Target, a molybdopterin-binding protein from Burkholderiaceae (possibly one domain of it): MTNAALELAGHATDDALAVSGQVCRPLSLSLDDLRAFESIVAAPFDLRCFKTKRFVRGVGGYRGARLTDVIGAAGLLNESPTDFKRTVFMAVAHDGYAVTFSWHELFNTPVGERVLIAYECDGQPLGAEEGAPILFSGSDRHSAPRHVKRLARIVARVLVP

Starting design, a 63-residue minibinder: LKTTADPENREEFERIVKEVLAESKAAGLSPKEIQRAAHEAVAAKGFLDIRLFQELMQKYLFN

Computed backbone of the complex, before any changes:
Amino acid sequence: MTNAALELAGHATDDALAVSGQVCRPLSLSLDDLRAFESIVAAPFDLRCFKTKRFVRGVGGYRGARLTDVIGAAGLLNESPTDFKRTVFMAVAHDGYAVTFSWHELFNTPVGERVLIAYECDGQPLGAEEGAPILFSGSDRHSAPRHVKRLARIVARVLVP
Amino acid sequence: LKTTADPENREEFERIVKEVLAESKAAGLSPKEIQRAAHEAVAAKGFLDIRLFQELMQKYLFN
């Protein structure tokens, strides 16, 4: 593979973050579009494995948009007044890795204040090869499971019992 | 982006939503169409407050 072929593959890949599902306005956000949201800087933190509880590695200070602000830009679409009580958001990476957040977790607890979609770390822009956009949940006791590199989609779903 | 912590901005947000709801209901729009129109109207003014939006939909659309 030549350098020219790698550059073409990079330009041919638009890694826009899709926001979809039960929303008023679906979004397709570039890294530059994410920079248009209020910029939040997180403190550095340690990635810890959920199962073993052991230190994995240090992560620098991310800069990004709040997931709640990104969801808010799309707007939630309800069919009934109780839909929000059963709404979850799936955060899905390009490789299919997926995690969830509930409406209550994001909008009715302090957790949502510290869930970011990062485009920068320690003052340095993050490109696709650095794993951008990176979603993380800064309040998680064990941070690795919801540290999602190459985030591709946020899908709002109303769960049906 | 405008913060609804400012009371004037909160009042403007609510006024926009109520106007859109009144106009949309008069035009016979569905609840989904009304929500989309209201969301677009507040977003165009630079507002981003999902909790207030949800509160107003509960109060004025789903009441």
């Amino acid at each position: 593979m030549t350098n020219a072929a790698l550059e073409l593959a990079g330009h041919a890949t638009d890694d826009a973050l899709a926001v979809s599902g039960q929303v008023c306005r679906p979004l397709s956000l570039s890294l530059d579009d994410l920079r248009a949201f209020e910029s939040i800087v997180a403190a550095p933190f340690d990635l810890r494995c959920f199962k073993t509880k052991r230190f994995v590695r240090g992560v620098g200070g991310y800069r990004g948009a709040r997931l709640t602000d990104v969801i808010g830009a799309a707007g939630l679409l309800n069919e009934s007044p109780t839909d929000f009580k059963r709404t979850v958001f799936m955060a899905v990476a390009h490789d299919g890795y997926a995690v969830t957040f509930s409406w209550h977790e994001l909008f009715n607890t302090p957790v949502g204040e510290r869930v970011l979609i990062a485009y920068e770390c320690d003052g340095q822009p993050l490109g696709a090869e650095e794993g951008a956009p990176i979603l993380f949940s800064g309040s998680d006791r064990h941070s690795a499971p919801r540290h999602v590199k190459r985030l591709a989609r946020i899908v709002a779903r109303v769960l049906v019992p | 982006l405008k913060t609804t912590a400012d009371p004037e901005n909160r009042e403007e947000f609510e006024r926009i939503v109520k106007e859109v709801l009144a106009e949309s209901k008069a035009a016979g729009l569905s609840p989904k169409e009304i929500q989309r129109a209201a969301h677009e109207a507040v977003a165009a003014k630079g507002f981003l407050d999902i909790r207030l939006f949800q509160e107003l939909m509960q109060k004025y659309l789903f009441n």

The site centers on the target's helix from Thr68 to Ala74 and the following loop, Gly75 to Pro81, with Cys24, Arg25, Phe37, Phe84, Trp103 and Phe107 around them. The binder faces it mainly with its second and third helices. All structures and binding effects here are computed predictions, not laboratory measurements.

Each variant makes replacements in the baseline, the best binder so far, and is compared with it.

## Variant 1

Q: Rate histidine 39 to serine as positive, negative or null for predicted affinity.

A: Strongly negative. On helix 2, His39 packs against the target's Cys24, Ala73, Ala74 and Gly75 and hydrogen-bonds to the backbone of both alanines. Serine keeps only Cys24, probably being too short to reach the end of the target's helix.

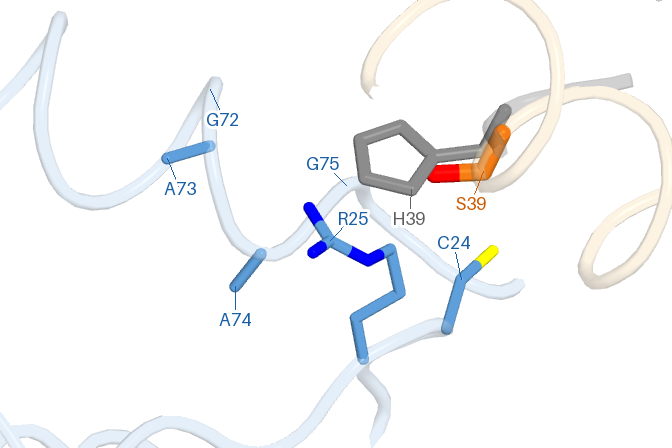
Histidine 39 (gray) to serine (orange), with target Cys24, Arg25 and Gly72 to Gly75 (blue). Throughout, dashed lines are the polar contacts of just the one model drawn; the text follows the consensus of the predictions, so the two can differ.

## Variant 2

Q: Does phenylalanine 62 to arginine reduce predicted binding?

A: Yes, sharply. Phe62, in the binder's tail, lies against the target loop from Asn78 to Pro81, whereas arginine finds no lasting partner. A flexible, charged chain seems a poor substitute for a flat ring, and new backbone hydrogen bonds from binder Arg36 and Gln54 do not compensate.

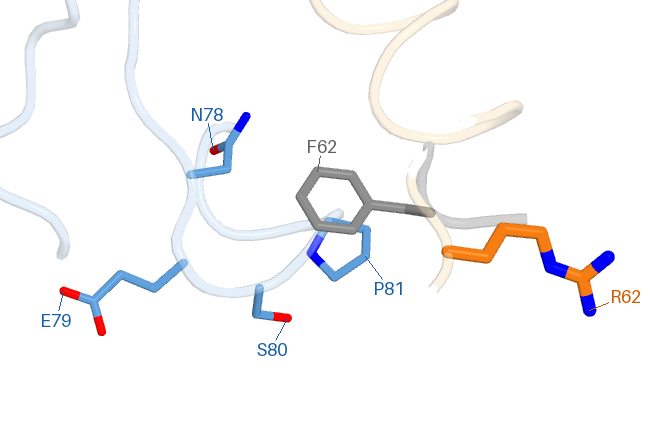
Phenylalanine 62 to arginine, with target Asn78 to Pro81.

## Variant 3

Q: How would you describe the combined impact of lysine 32 to glycine, glutamine 58 to leucine and phenylalanine 62 to tyrosine?

A: The predicted impact is very negative. Glycine on helix 2 gives up Lys32's salt bridge to target Glu79 and only grazes Leu77. Leucine on helix 3 still meets target Pro81 but cannot hydrogen-bond to its backbone. Tyrosine retains Ser80 and Pro81 and bonds to the Asn78 backbone, but leaves Glu79. Their separate contributions are unknown.

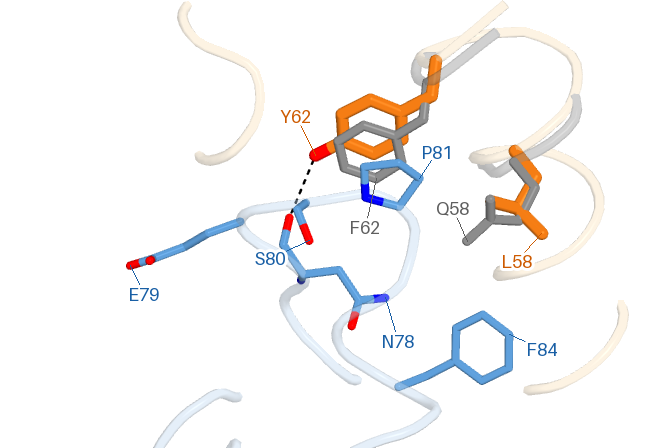
Phenylalanine 62 to tyrosine and glutamine 58 to leucine, with target Asn78 to Pro81 and Phe84.

## Variant 4

Q: Any binding penalty from glutamine 35 to asparagine?

A: Yes, a heavy one is predicted. From helix 2, Gln35 rests on target Leu77 and Asn78 and hydrogen-bonds to the Asn78 backbone. The variant cannot be placed reliably, so its contacts are unknown. An amide one carbon shorter may fail to reach.

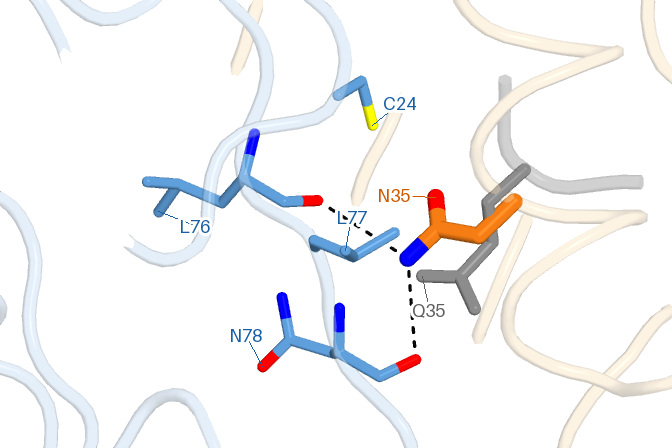
Glutamine 35 to asparagine, with target Cys24 and Leu76 to Asn78.

## Variant 5

Q: Rate glutamine 35 to glutamate for predicted affinity.

A: Strongly negative, again without a trustworthy binding position. Glutamate has glutamine's length, but adds a charge and cannot donate a hydrogen bond to a backbone carbonyl. The position seems to need both reach and an amide.

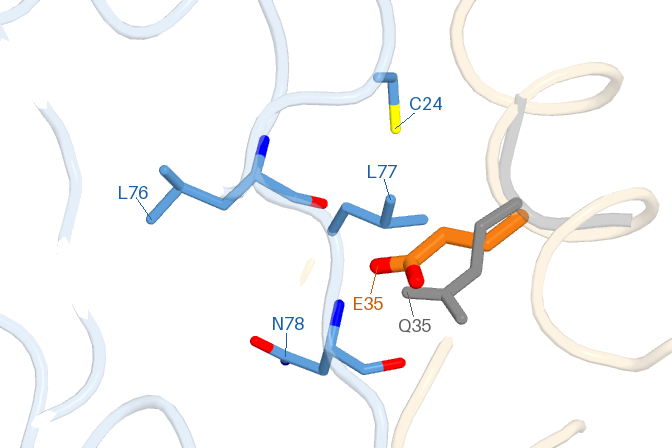
Glutamine 35 to glutamate, overlaid on the baseline's pose, with target Cys24 and Leu76 to Asn78.

## Variant 6

Q: Does phenylalanine 53 to methionine reduce predicted binding?

A: Yes, it reduces it. Phe53, on helix 3, only brushes target Leu76, and methionine makes no stable contact. Elsewhere, binder Glu40 meets target Arg25, while His39 loses its backbone bonds to Ala73 and Ala74. The ring may support the binder's own shape.

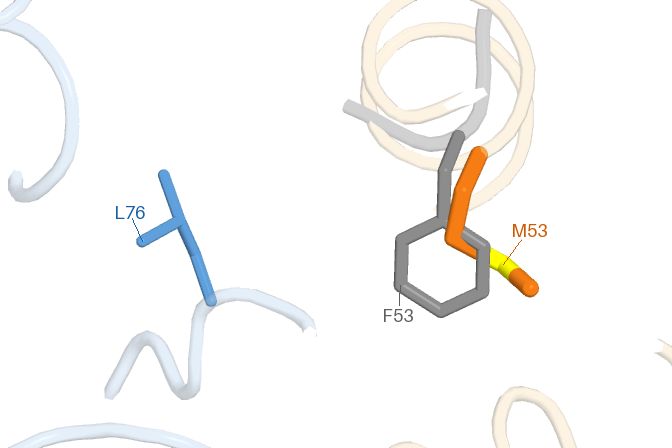
Phenylalanine 53 to methionine, with target Leu76.

## Variant 7

Q: How would you describe the combined impact of histidine 39 to phenylalanine, isoleucine 50 to aspartate and arginine 51 to methionine?

A: Negative, by prediction. Phe39 covers histidine's patch and target Arg25, but forms no hydrogen bonds. On helix 3, Ile50 packs on target Ile71, Gly72, Leu76 and Phe107, of which aspartate keeps only Gly72. Methionine drops Arg51's packing and backbone bond with Phe107. Each loss could contribute.

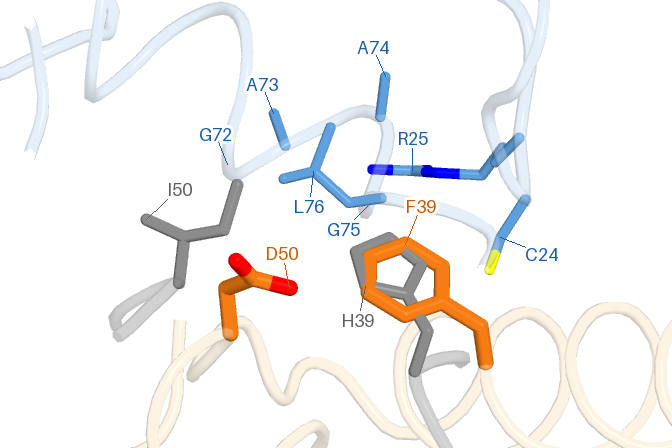
Histidine 39 to phenylalanine and isoleucine 50 to aspartate, with target Cys24, Arg25 and Gly72 to Leu76.

## Variant 8

Q: Any binding penalty from phenylalanine 13 to methionine?

A: None; a bonus is predicted, and this becomes the baseline. Neither side chain, on helix 1, makes lasting contact with the target. Binder Leu1 gains target Glu38 and Ile50 gains Trp103, while Phe62 leaves Glu79. These distant changes do not clearly explain the improvement.

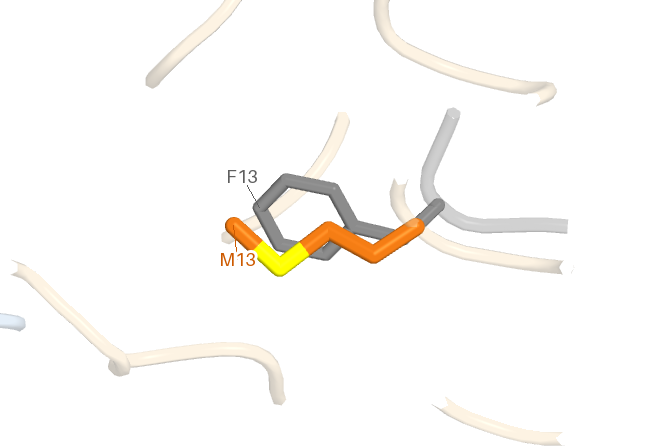
Phenylalanine 13 to methionine, with no target residue near enough to draw.

## Variant 9

Q: With Met13 in place, rate glutamine 35 to asparagine for predicted affinity.

A: Strongly negative. Once more, no dependable pose emerges. Met13 does not rescue the shorter amide, which reinforces the inference that Gln35's reach to the target's Asn78 backbone matters.

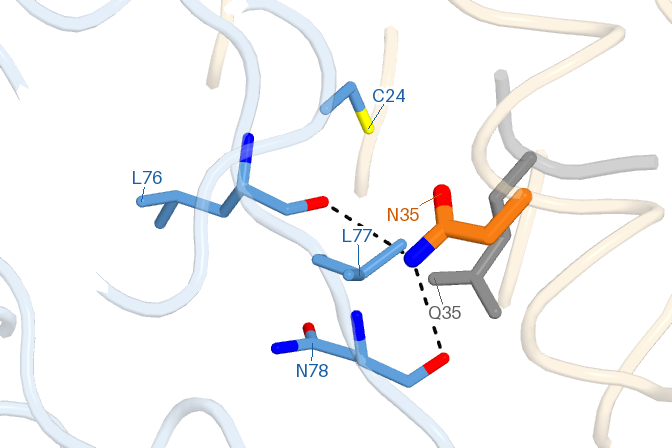
Glutamine 35 to asparagine, beside target Cys24 and Leu76 to Asn78.

## Variant 10

Q: Do leucine 1 to alanine, isoleucine 50 to valine and phenylalanine 53 to alanine together reduce predicted binding?

A: Yes, severely. Ala1 loses target Phe37 and Glu38, and Ala53 loses the light touch on Leu76. Val50 gives up Ile71, Gly75, Leu76, Trp103 and Phe107, instead packing on Ala73 and bonding backbone to backbone with Gly72. The binder shifts, bringing helix 2 against target Arg25. No single replacement can be blamed.

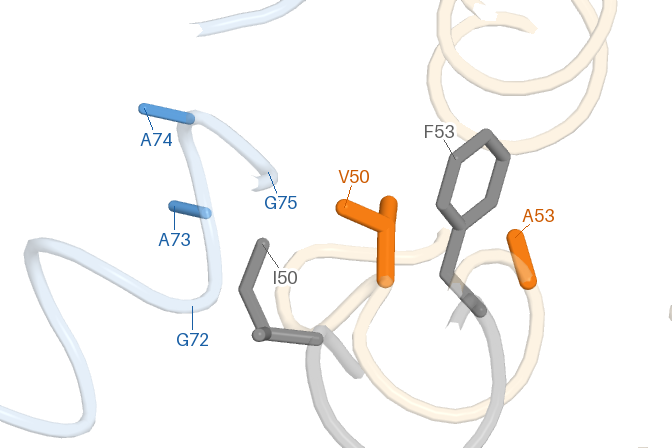
Isoleucine 50 to valine and phenylalanine 53 to alanine, with the old binder overlaid on the new pose, near target Gly72 to Gly75.

## Variant 11

Q: How would you describe the impact of isoleucine 50 to glutamine?

A: Positive, by prediction, so Gln50 joins Met13 in the baseline. Glutamine touches less of the target than isoleucine, but retains Leu76 and Phe107 and adds a hydrogen bond to the Leu76 backbone. Binder His39 also trades its Ala74 backbone bond for bonds to Gly72 and Gly75. Satisfying backbone groups here may outweigh broader hydrophobic packing.

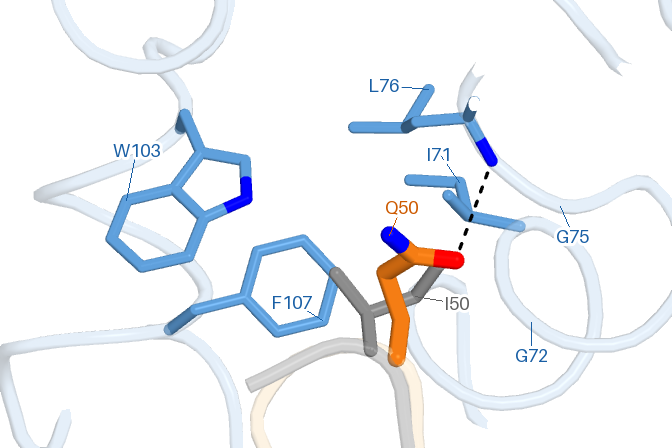
Isoleucine 50 to glutamine, with target Ile71, Gly72, Gly75, Leu76, Trp103 and Phe107.

## Variant 12

Q: Any binding penalty from phenylalanine 53 to valine?

A: Yes, a large predicted penalty. Valine loses the faint contact with target Leu76, and the pose moves. Binder Glu40 forms a salt bridge with target Arg25, but Lys32 stops packing on Glu79 and Arg36 on Leu77. As with methionine, the damage appears elsewhere, suggesting that Phe53's bulk keeps the helices in position.

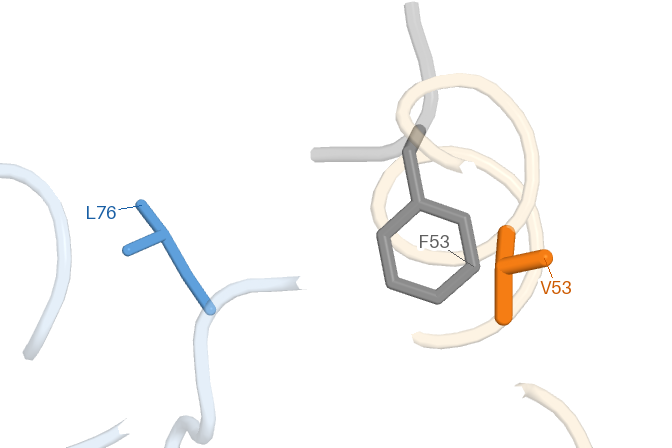
Phenylalanine 53 to valine, with target Leu76.

## Variant 13

Q: Rate arginine 36 to isoleucine for predicted affinity.

A: Null, most likely, and the baseline stands. On helix 2, Arg36 lies against target Cys24 and Leu77, and isoleucine keeps Cys24. With no salt bridge to lose, the arginine's charge appears dispensable.

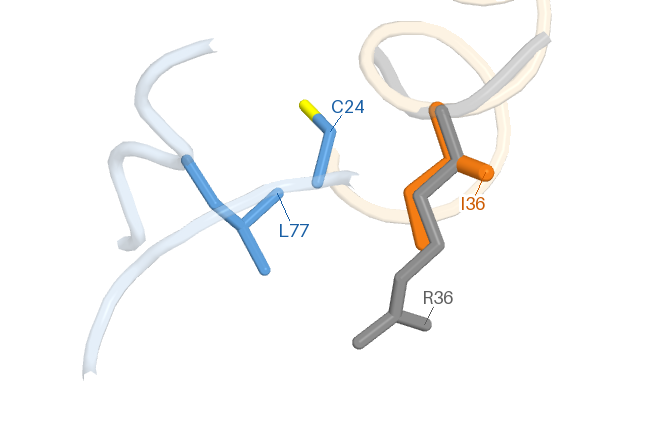
Arginine 36 to isoleucine, with target Cys24 and Leu77.

## Variant 14

Q: Does phenylalanine 62 to valine reduce predicted binding?

A: Yes, it reduces it. The ring now spans target Asn78, Ser80 and Pro81, whereas valine reaches only Pro81. Being hydrophobic is apparently not enough; this loop seems to favor a broad side chain.

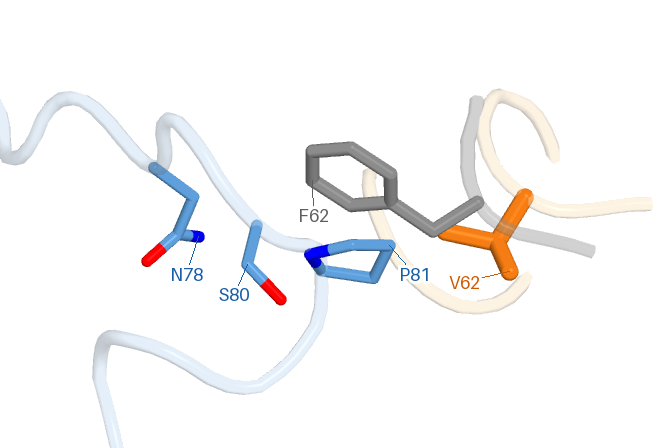
Phenylalanine 62 to valine, with target Asn78, Ser80 and Pro81.

## Variant 15

Q: How would you describe the combined impact of leucine 1 to serine, alanine 43 to valine and glutamine 58 to isoleucine?

A: Positive in the prediction, and all three enter the baseline. Ser1 lets go of target Phe37. On helix 2, Val43 grazes target Gly72 and Ala73, where alanine had no lasting contact. Ile58 forfeits the Pro81 backbone bond but stays on target Phe84, a natural partner for a nonpolar chain. Binder Phe62 regains Glu79. The credit cannot be divided.

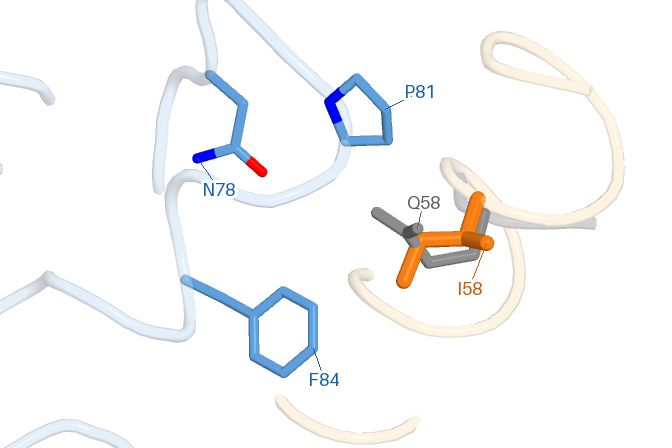
Glutamine 58 to isoleucine, with target Asn78, Pro81 and Phe84.

## Variant 16

Q: Any binding penalty from valine 43 to isoleucine?

A: None is predicted, and no bonus either, so valine stays. Isoleucine exchanges marginal contact with target Gly72 and Ala73 for packing on Arg25. This edge of the interface seems to accept either branched side chain.

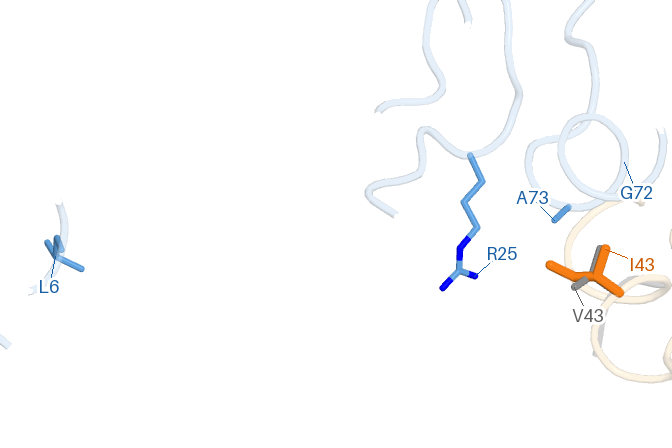
Valine 43 to isoleucine, with target Leu6, Arg25, Gly72 and Ala73.

## Variant 17

Q: Rate glutamine 54 to tyrosine for predicted affinity.

A: Negative. From helix 3, Gln54 hydrogen-bonds to target Asn78 and packs on Phe84 and Trp103. Tyrosine touches Asn78 and Phe84, but moves the hydrogen bond to the Pro81 backbone and loses Trp103. Binder Ile58 also leaves Phe84, perhaps crowded out by the ring.

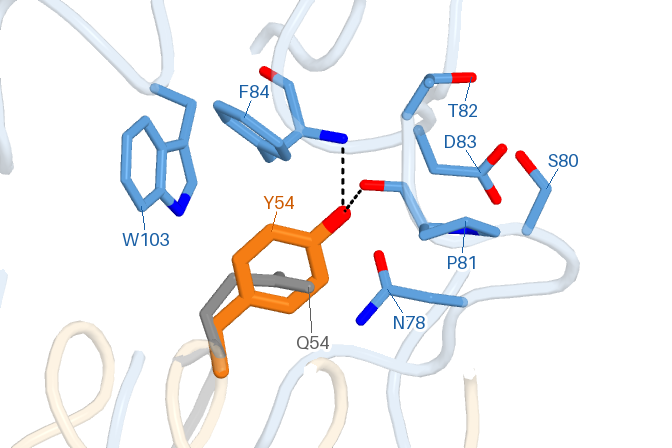
Glutamine 54 to tyrosine, with target Asn78, Ser80 to Phe84 and Trp103.

## The resulting design

The best design is variant 15, carrying Ser1, Met13, Val43, Gln50 and Ile58. It is predicted to bind far better than the start, with a confidently modelled interface.

Final sequence: SKTTADPENREEMERIVKEVLAESKAAGLSPKEIQRAAHEAVVAKGFLDQRLFQELMIKYLFN

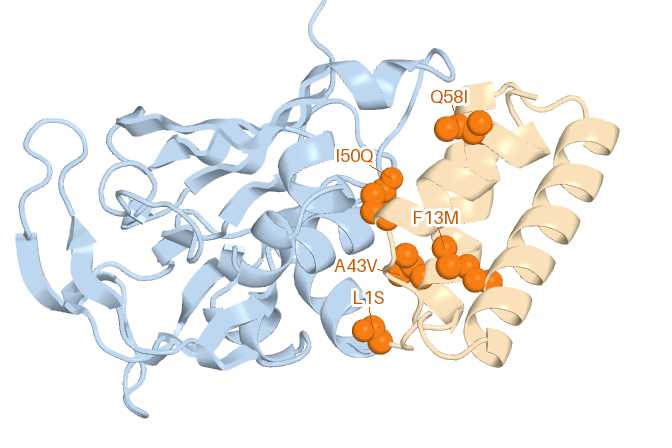
The final complex, with the target pale blue, the binder pale orange and side chains that differ from the start as orange spheres.

## What the target wants

The predictions favor neutral hydrogen-bonding side chains long enough to reach the target's backbone: binder Gln35 for Asn78, His39 for Gly72, Ala73 and Gly75, and Gln50 for Leu76. They also favor Gln54 between target Asn78, Phe84 and Trp103, a broad Phe62 ring over Asn78 to Pro81, and Phe53 and Met13 for apparently indirect reasons.

Binder Lys32 pairs with target Glu79, Leu48 packs on Phe37 and Ala73, Arg51 on Phe107 and Ile58 on Phe84, though none is tested alone. Positions 36 and 43 tolerate isoleucine.

The predictions disfavor shortening or charging position 35, serine at 39, smaller side chains at 53, tyrosine at 54, and arginine or valine at 62.